A minibinder against a DJ-1/PfpI family protein

The binder covers a largely hydrophobic surface on a DJ-1/PfpI family protein from Pseudomonadota. A strand runs through the middle of this surface, with the N-terminal residues and nearby helices on one side and the C-terminal helix on the other. All the structures here are predictions, and each effect on binding is judged from how the modelled interface rates, with nothing measured.

The target sequence is: MKLSDVLADGFDAIFYPGGHGPLWDLAEDADSKSLIETFASSDRLVGAVCHAPAVFRHTEGADGKPLVSGKTVTGFINTEEEGVSLTDVVPFLVEDMLKSNGGDYKKGDDWASFVVTDGKLVTGQNPTSSEDAAKKLLALI

The starting binder, 77 residues long, is: QKYYGSSSYFSDEGDDNAILLLANPNISIDDDDDEEGPLSLTVSDFEGKKKYEILIYFRYNEDDDEYDFIFFIRRLR

Folding the sequences together gives this model.
């Protein structure tokens, strides 16, 4: 089954778990982009943790601006990426991408649990944040 | 090679919890039949009060030897 074959109409939320993979593939995947935009435009939940907020790199809101523009968001912070020695390896830094797309980027301490919610958008900073992000997302369903 | 849609992760141990599933994407899947595939599971919150259907979309990237995971969640009534 291809990602384009997933029938979104029956679901309340889409959630992207962490990992570096999204930086290279999902961030540039047109079907992933379309699904996120569909959930957001239909007032459904969108969640992403750690590096997974990379999937918002090209997503747009109904007004044609970046989906995250003006929204409180978090994701893997620049100092955490430096802490794993991958700053010069990754195609872009999640913190910088969210800021450049107009997100109201927030962060906690390195490796501390940090989750923010803005309406139906739930983002978590790092792997330590994954349980709280999942809990907050599921509570809003 | 890691397995998608870990049946040993979800069903065999009795730890069918929605929060733990979403928080721990390290899912082992048997890739014998498909390069891509959904896995659909019924799980509950820690209190057992809310039940969810979770569709786990997974895609193996042969170039990176990594798996993409996307979770689609609906609440069961």
């Amino acid at each position: 089954m291809k990602l384009s074959d997933v029938l979104a109409d029956g679901f309340d939320a889409i959630f992207y778990p962490g990992g570096h993979g999204p930086l290279w593939d999902l961030a540039e995947d047109a079907d992933s982009k379309s699904l996120i935009e569909t959930f957001a435009s239909s007032d459904r939940l969108v969640g992403a943790v750690c590096h997974a907020p990379a999937v918002f790199r090209h997503t747009e809101g109904a007004d044609g601006k970046p989906l995250v523009s003006g929204k409180t968001v978090t994701g893997f912070i620049n100092t955490e990426e430096e802490g794993v020695s991958l700053t010069d390896v990754v195609p872009f830094l999640v913190e910088d991408m969210l800021k450049s797309n107009g997100g109201d980027y927030k962060k906690g301490d390195d490796w501390a649990s940090f989750v923010v919610t803005d309406g139906k958008l739930v983002t978590g900073q790092n792997p330590t944040s994954s349980e709280d992000a999942a809990k907050k997302l599921l509570a809003l369903i | 090679q890691k397995y998608y849609g870990s049946s040993s992760y979800f069903s065999d141990e009795g730890d069918d919890n929605a929060i733990l599933l979403l928080a721990n994407p390290n899912i082992s899947i048997d890739d014998d039949d498909d390069e891509e595939g959904p896995l659909s599971l019924t799980v509950s919150d820690f209190e057992g009060k809310k039940k969810y259907e979770i569709l786990i979309y997974f895609r193996y990237n042969e170039d990176d030897d990594e798996y993409d995971f996307i979770f689609f969640i609906r609440r069961l009534r």

The binder's third strand pairs with the target's strand, its F71 making backbone hydrogen bonds with target F15, and its I73 with target D12 and A13. Between them, binder F72 lies among the target's V6, F11, I14, L35 and F39. The binder's first helix rests against the target's C-terminal helix. Each mutant is made from the running best, initially this design, and compared with it.

The first mutant combines L20I and F69H, and it ranks about level. Binder L20, in the helix, only grazes target E131, and isoleucine keeps no consistent contact. On the third strand, histidine lies against target P17 as phenylalanine did, one flat ring replacing another. Binder N61 and D64 gain hydrogen bonds to the backbone of target G21, to no evident benefit.

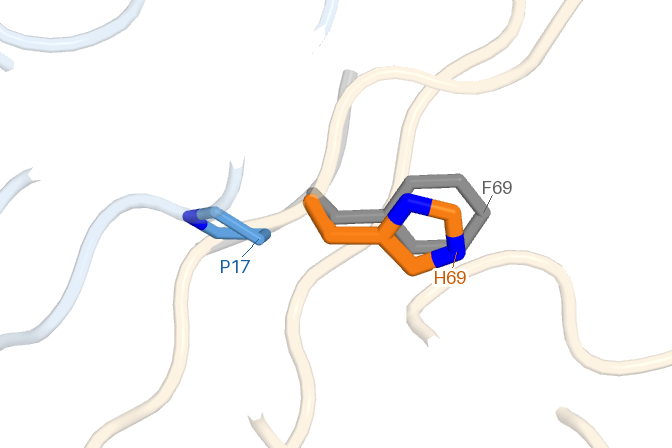
F69H beside target P17, with the old side chain in gray, the new one in orange and the target's residues in blue. The close-ups each come from a single predicted structure, whose polar contacts are dashed; the description keeps to bonds found in a majority of the models.

R74K is expected neither to help nor to hurt. The arginine, on the third strand, lies against target G10 and F11, and lysine keeps only F11. Both have a long aliphatic stem, which may be all that ring needs. The hydrogen bonds to target G21 appear again, and binder D63 meets target W24.

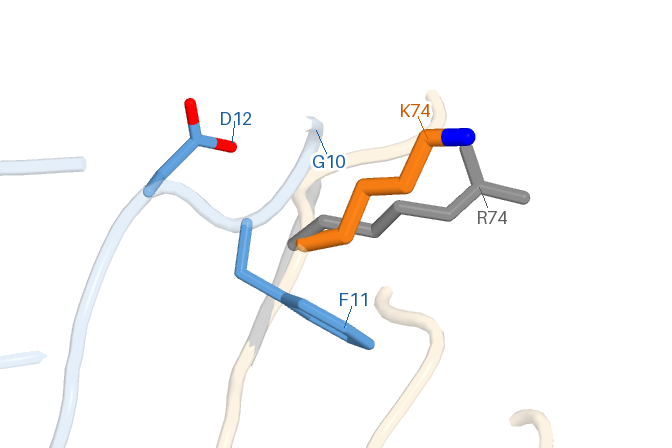
R74K with target G10, F11 and D12.

Y52Q with I70K ranks far lower. Binder Y52, on the second strand, had touched target L138 and I141 and hydrogen-bonded to the L138 backbone, while I70, on the third, sat among target L3, I14, Y16 and L26. The mutant cannot be placed reliably, so there are no new contacts to read. Making both hydrophobic contacts polar is a plausible cause, but the two changes cannot be separated.

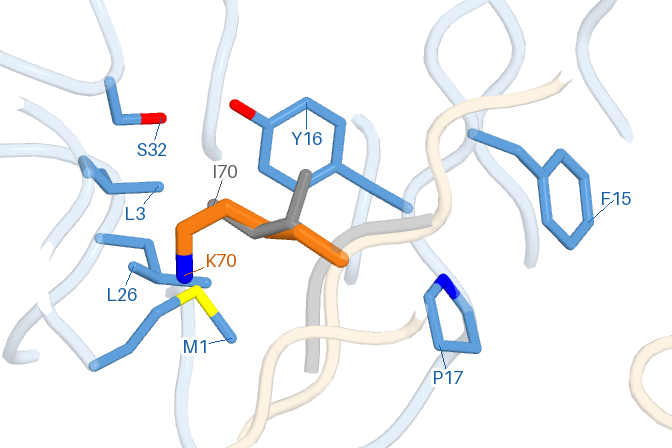
I70K among target L3, Y16, P17, L26 and their neighbors.

Pairing I19V with I73E is predicted to destabilize the complex severely. Again the model finds no trustworthy binding mode. Binder I19 had rested on target E131 and K135, and I73 on target A13 and I141. Valine merely shortens a helix side chain, whereas glutamate brings a charge to a nonpolar spot where the strands pair. That could be costly, though neither change is tested alone.

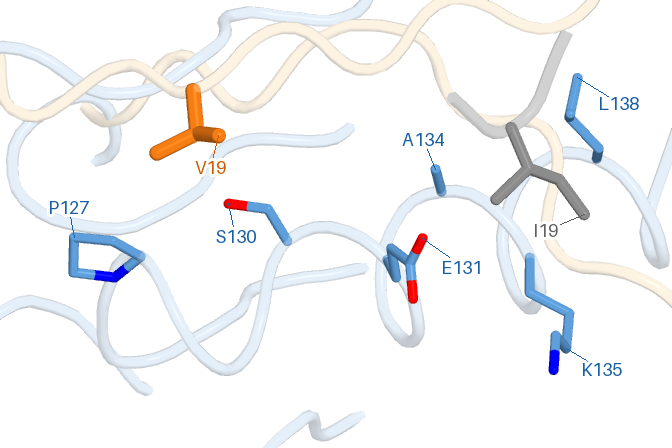
I19V, overlaid on the earlier design's pose, near target E131, A134, K135 and L138.

With Y52F and N61Q, the ranking hardly moves. Phenylalanine keeps the contacts with target L138 and I141 and gives up the hydrogen bond, so the hydroxyl seems dispensable, at least while binder K50 bonds to the backbone of target L138 and A139. Further along the second strand, Q61 reaches target D25, which asparagine only brushed, but binder D64 also comes near that like charge.

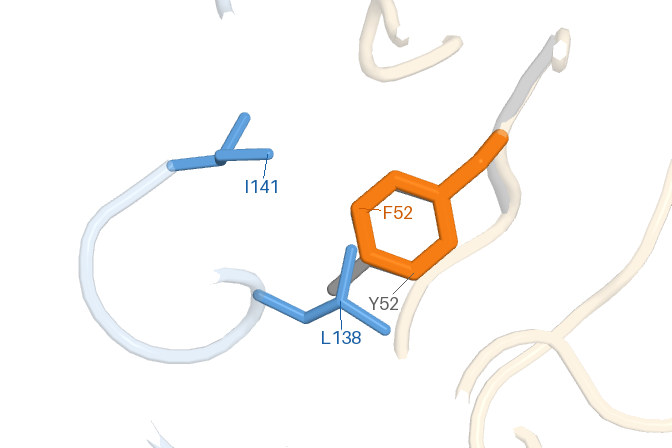
Y52F with target L138 and I141.

F69S makes no appreciable predicted difference. The ring that covered target P17 is gone, and serine only skims P17 and L26. Binder P25 and F71 also contact that proline, which may be why the ring can be spared.

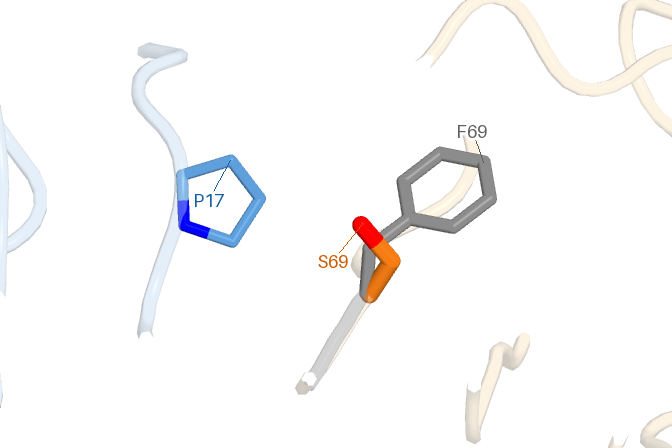
F69S next to target P17.

The mutant carrying L20M and R75Y ranks alongside the running best. Flexible methionine makes fuller contact with target E131 than leucine did. At the end of the third strand, tyrosine keeps the arginine's contact with target I141 and its hydrogen bond to target D12. That bond comes from the binder's backbone, so it need not depend on the side chain.

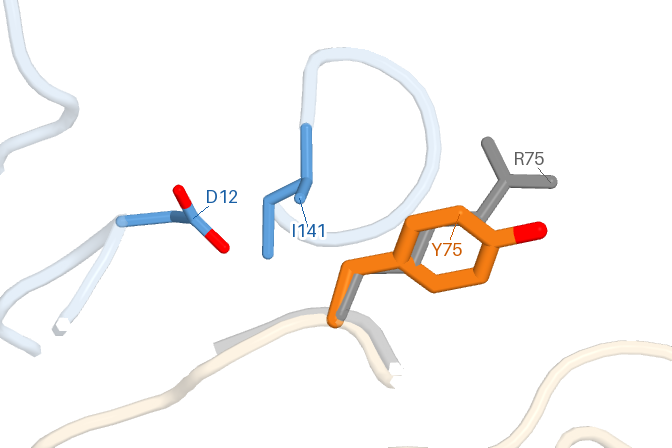
R75Y with target D12 and I141.

I70R is predicted to leave the complex about as stable as before. Of the isoleucine's hydrophobic partners, arginine keeps only target Y16. Binder P38 and Y57 lose contacts with the target's N-terminus, while binder E53 gains one with target F11. The contacts do not explain why these losses cost so little, but a positive charge at position 70 is not enough in itself to account for the result with Y52Q and I70K.

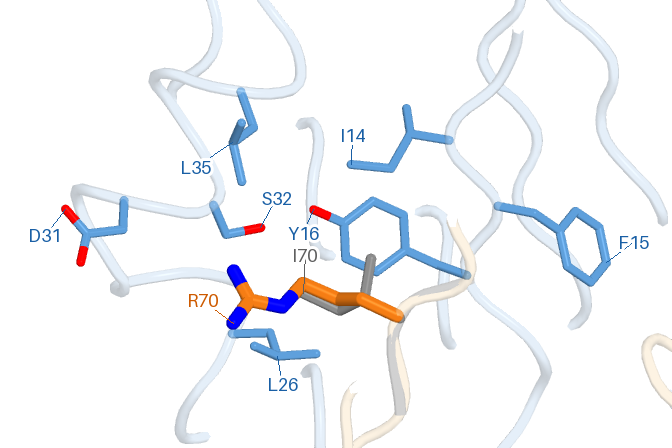
I70R among target I14, Y16, L26, L35 and their neighbors.

Together, L22M and R75D have little effect on rank. Methionine, similar to leucine in size and character, takes its place between the binder's helix and target F15, A134 and L138. Aspartate keeps the backbone bond to target D12 and the contact with I141 despite reversing the charge, further evidence that position 75 is permissive. Binder N61 and D64 again bond to target G21.

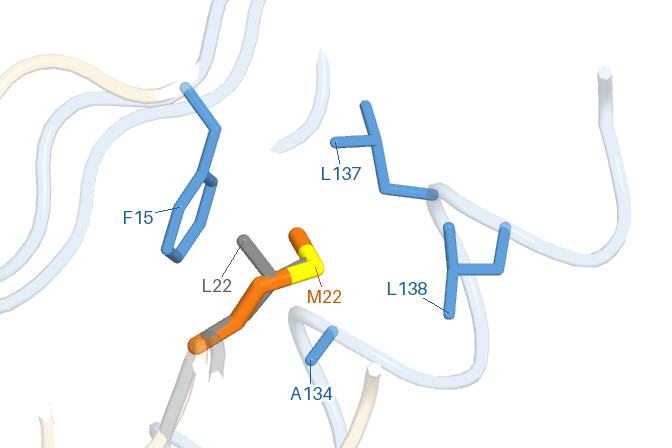
L22M with target F15, A134, L137 and L138.

L20I returns with E66A, and the expected effect is negligible. Binder L20 had only a glancing contact with target E131, as did E66, on the third strand, with target G21. Neither replacement touches the target consistently, so there was probably little to lose. Binder R75 adds a hydrogen bond to the backbone of target I141.

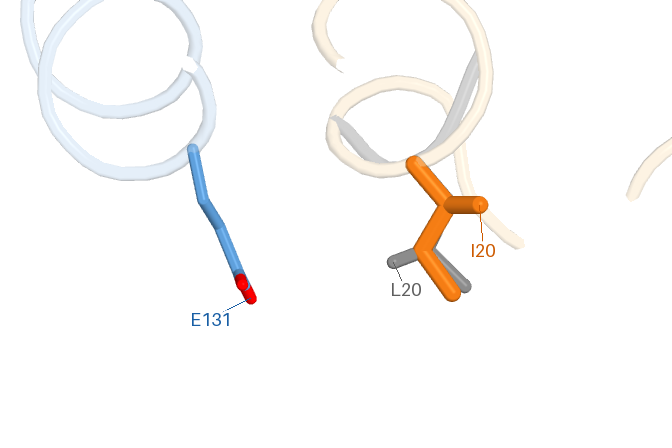
L20I near target E131.

L22K also ranks about even with the running best. The binder shifts, however: lysine leaves the hydrophobic patch of target F15, A134 and L138 and just reaches P127. Binder I19 loses target E131 and K135, and binder A23 loses S130. The move probably avoids burying a charge, though the contacts leave the unchanged ranking unexplained.

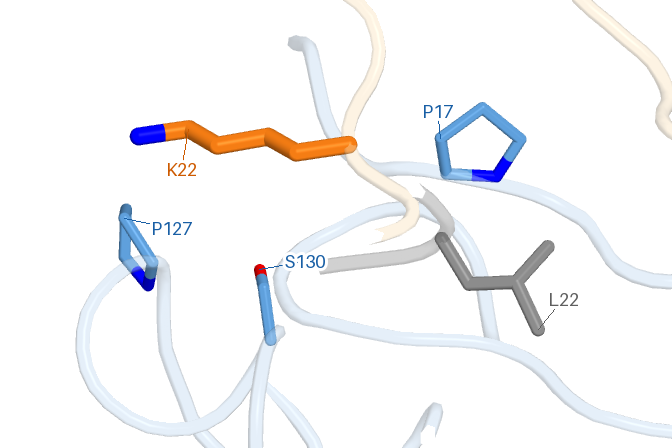
L22K, with the old binder overlaid on the new pose, near target P17, P127 and S130.

Combining I19S and R59V is predicted to be roughly neutral. The small serine touches target A134 and K135 instead of E131 and K135, and binder L20 takes up E131. On the second strand, valine gives up the arginine's salt bridge with target D29 and finds no steady partner. Ion pairs near solvent often contribute little, which may apply here.

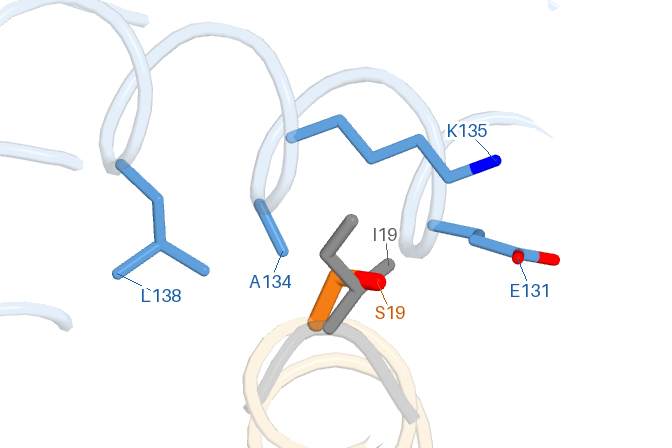
I19S with target E131, A134, K135 and L138.

L55I with I73Y is expected to hurt. On the second strand, isoleucine touches target F11 just as leucine did. Tyrosine keeps the strand pairing and the contacts with target A13 and I141, and extends to F15, L137 and L138, while binder A23 loses target E131. The larger ring may crowd the space beside the target's helix, or the branched isoleucine may fit less well. Either way, additional contacts bring no improvement here.

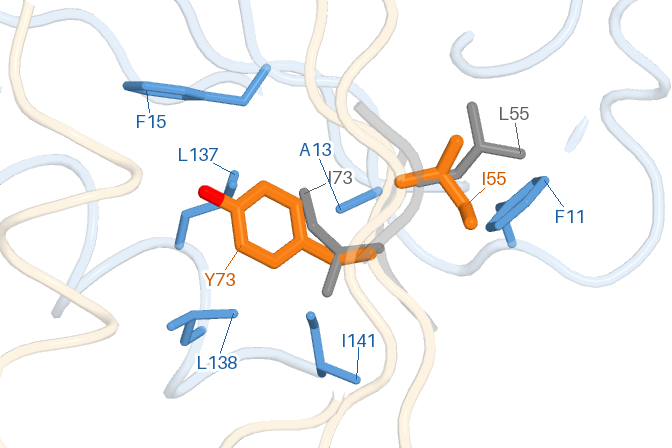
I73Y and L55I with target F11, A13, F15, L137, L138 and I141.

L55F neither rises nor falls appreciably in rank. The ring keeps the leucine's contact with target F11 and reaches M1 and V6, and binder R75 bonds to the backbone of target I141. There seems to be room for a larger hydrophobic side chain here, but little reward. This mutant, like all before it, leaves the starting design as the running best.

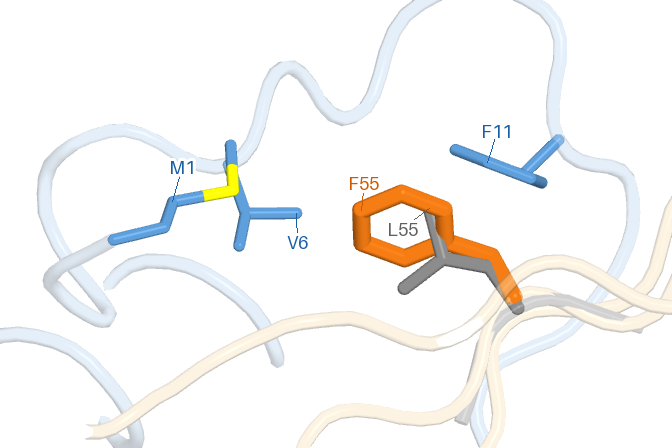
L55F with target M1, V6 and F11.

P38F with F69L is predicted to stabilize the complex. On the first strand, proline touched only target M1, whereas phenylalanine spreads over M1, K2 and V6. Leucine at 69 keeps the contact with target P17. Binder F72 gains target L3, I73 gains L138, and D64 bonds to G21. Meanwhile binder Y57 loses target K2 and its hydrogen bond to L3, and R74 loses G10. Fuller hydrophobic coverage of the target's N-terminus is a plausible explanation, but neither change is isolated. Both carry forward in the new running best.

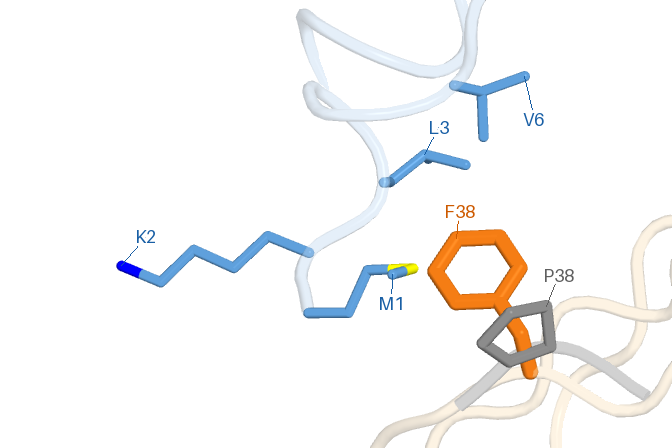
P38F with target M1, K2, L3 and V6.

D63Y, made on that background, ranks higher. The aspartate, in the loop between the binder's second and third strands, hardly reached target W24, and tyrosine now lies against it. An aromatic ring should cover a tryptophan's broad face better than a short carboxylate, which may be why the aspartate's contact in the R74K mutant brought no gain. This change is kept too.

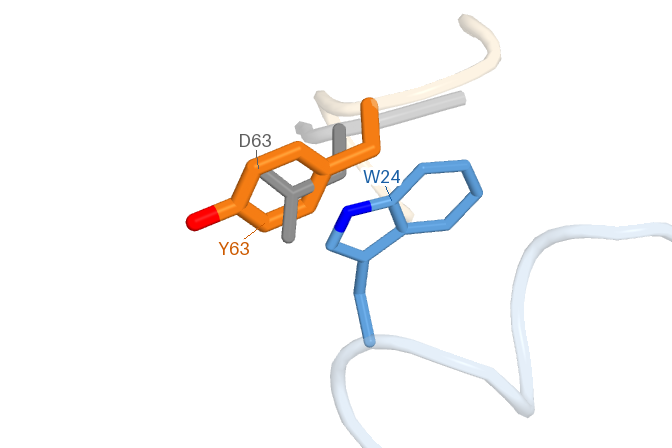
D63Y with target W24.

The best design overall thus carries P38F, F69L and D63Y. It ranks far higher than the start, and its interface is predicted with confidence.

Its sequence is: QKYYGSSSYFSDEGDDNAILLLANPNISIDDDDDEEGFLSLTVSDFEGKKKYEILIYFRYNEYDDEYDLIFFIRRLR

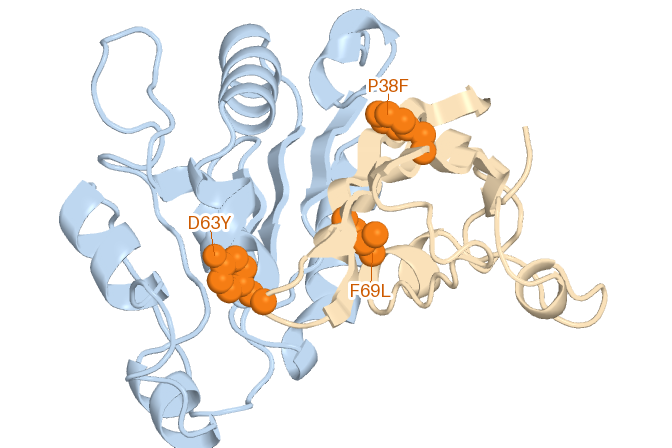
The whole final complex, with the target in pale blue, the binder in pale orange and the side chains that differ from the start as orange spheres.

For this target, the predictions favor a binder that pairs its strand with target D12, A13 and F15 and surrounds that pairing with hydrophobic side chains. Binder F71 and F72 sit at the center, though neither is varied. Isoleucine is the safest choice at 73, since the double mutants with glutamate or tyrosine there both rank lower. Nonpolar residues at 22 and 70 preserve the modelled contacts, although lysine and arginine, respectively, are tolerated with rearrangement. Either tyrosine or phenylalanine suits 52, but making 52 and 70 polar together is best avoided.

The predicted gains come at the edges, from tyrosine at 63 against target W24, and from phenylalanine at 38 over the target's N-terminus in combination with leucine at 69. Binder positions 20, 59, 66, 74 and 75 accept the replacements tried, and extra hydrogen bonds to target G21 or I141 do not by themselves raise the ranking.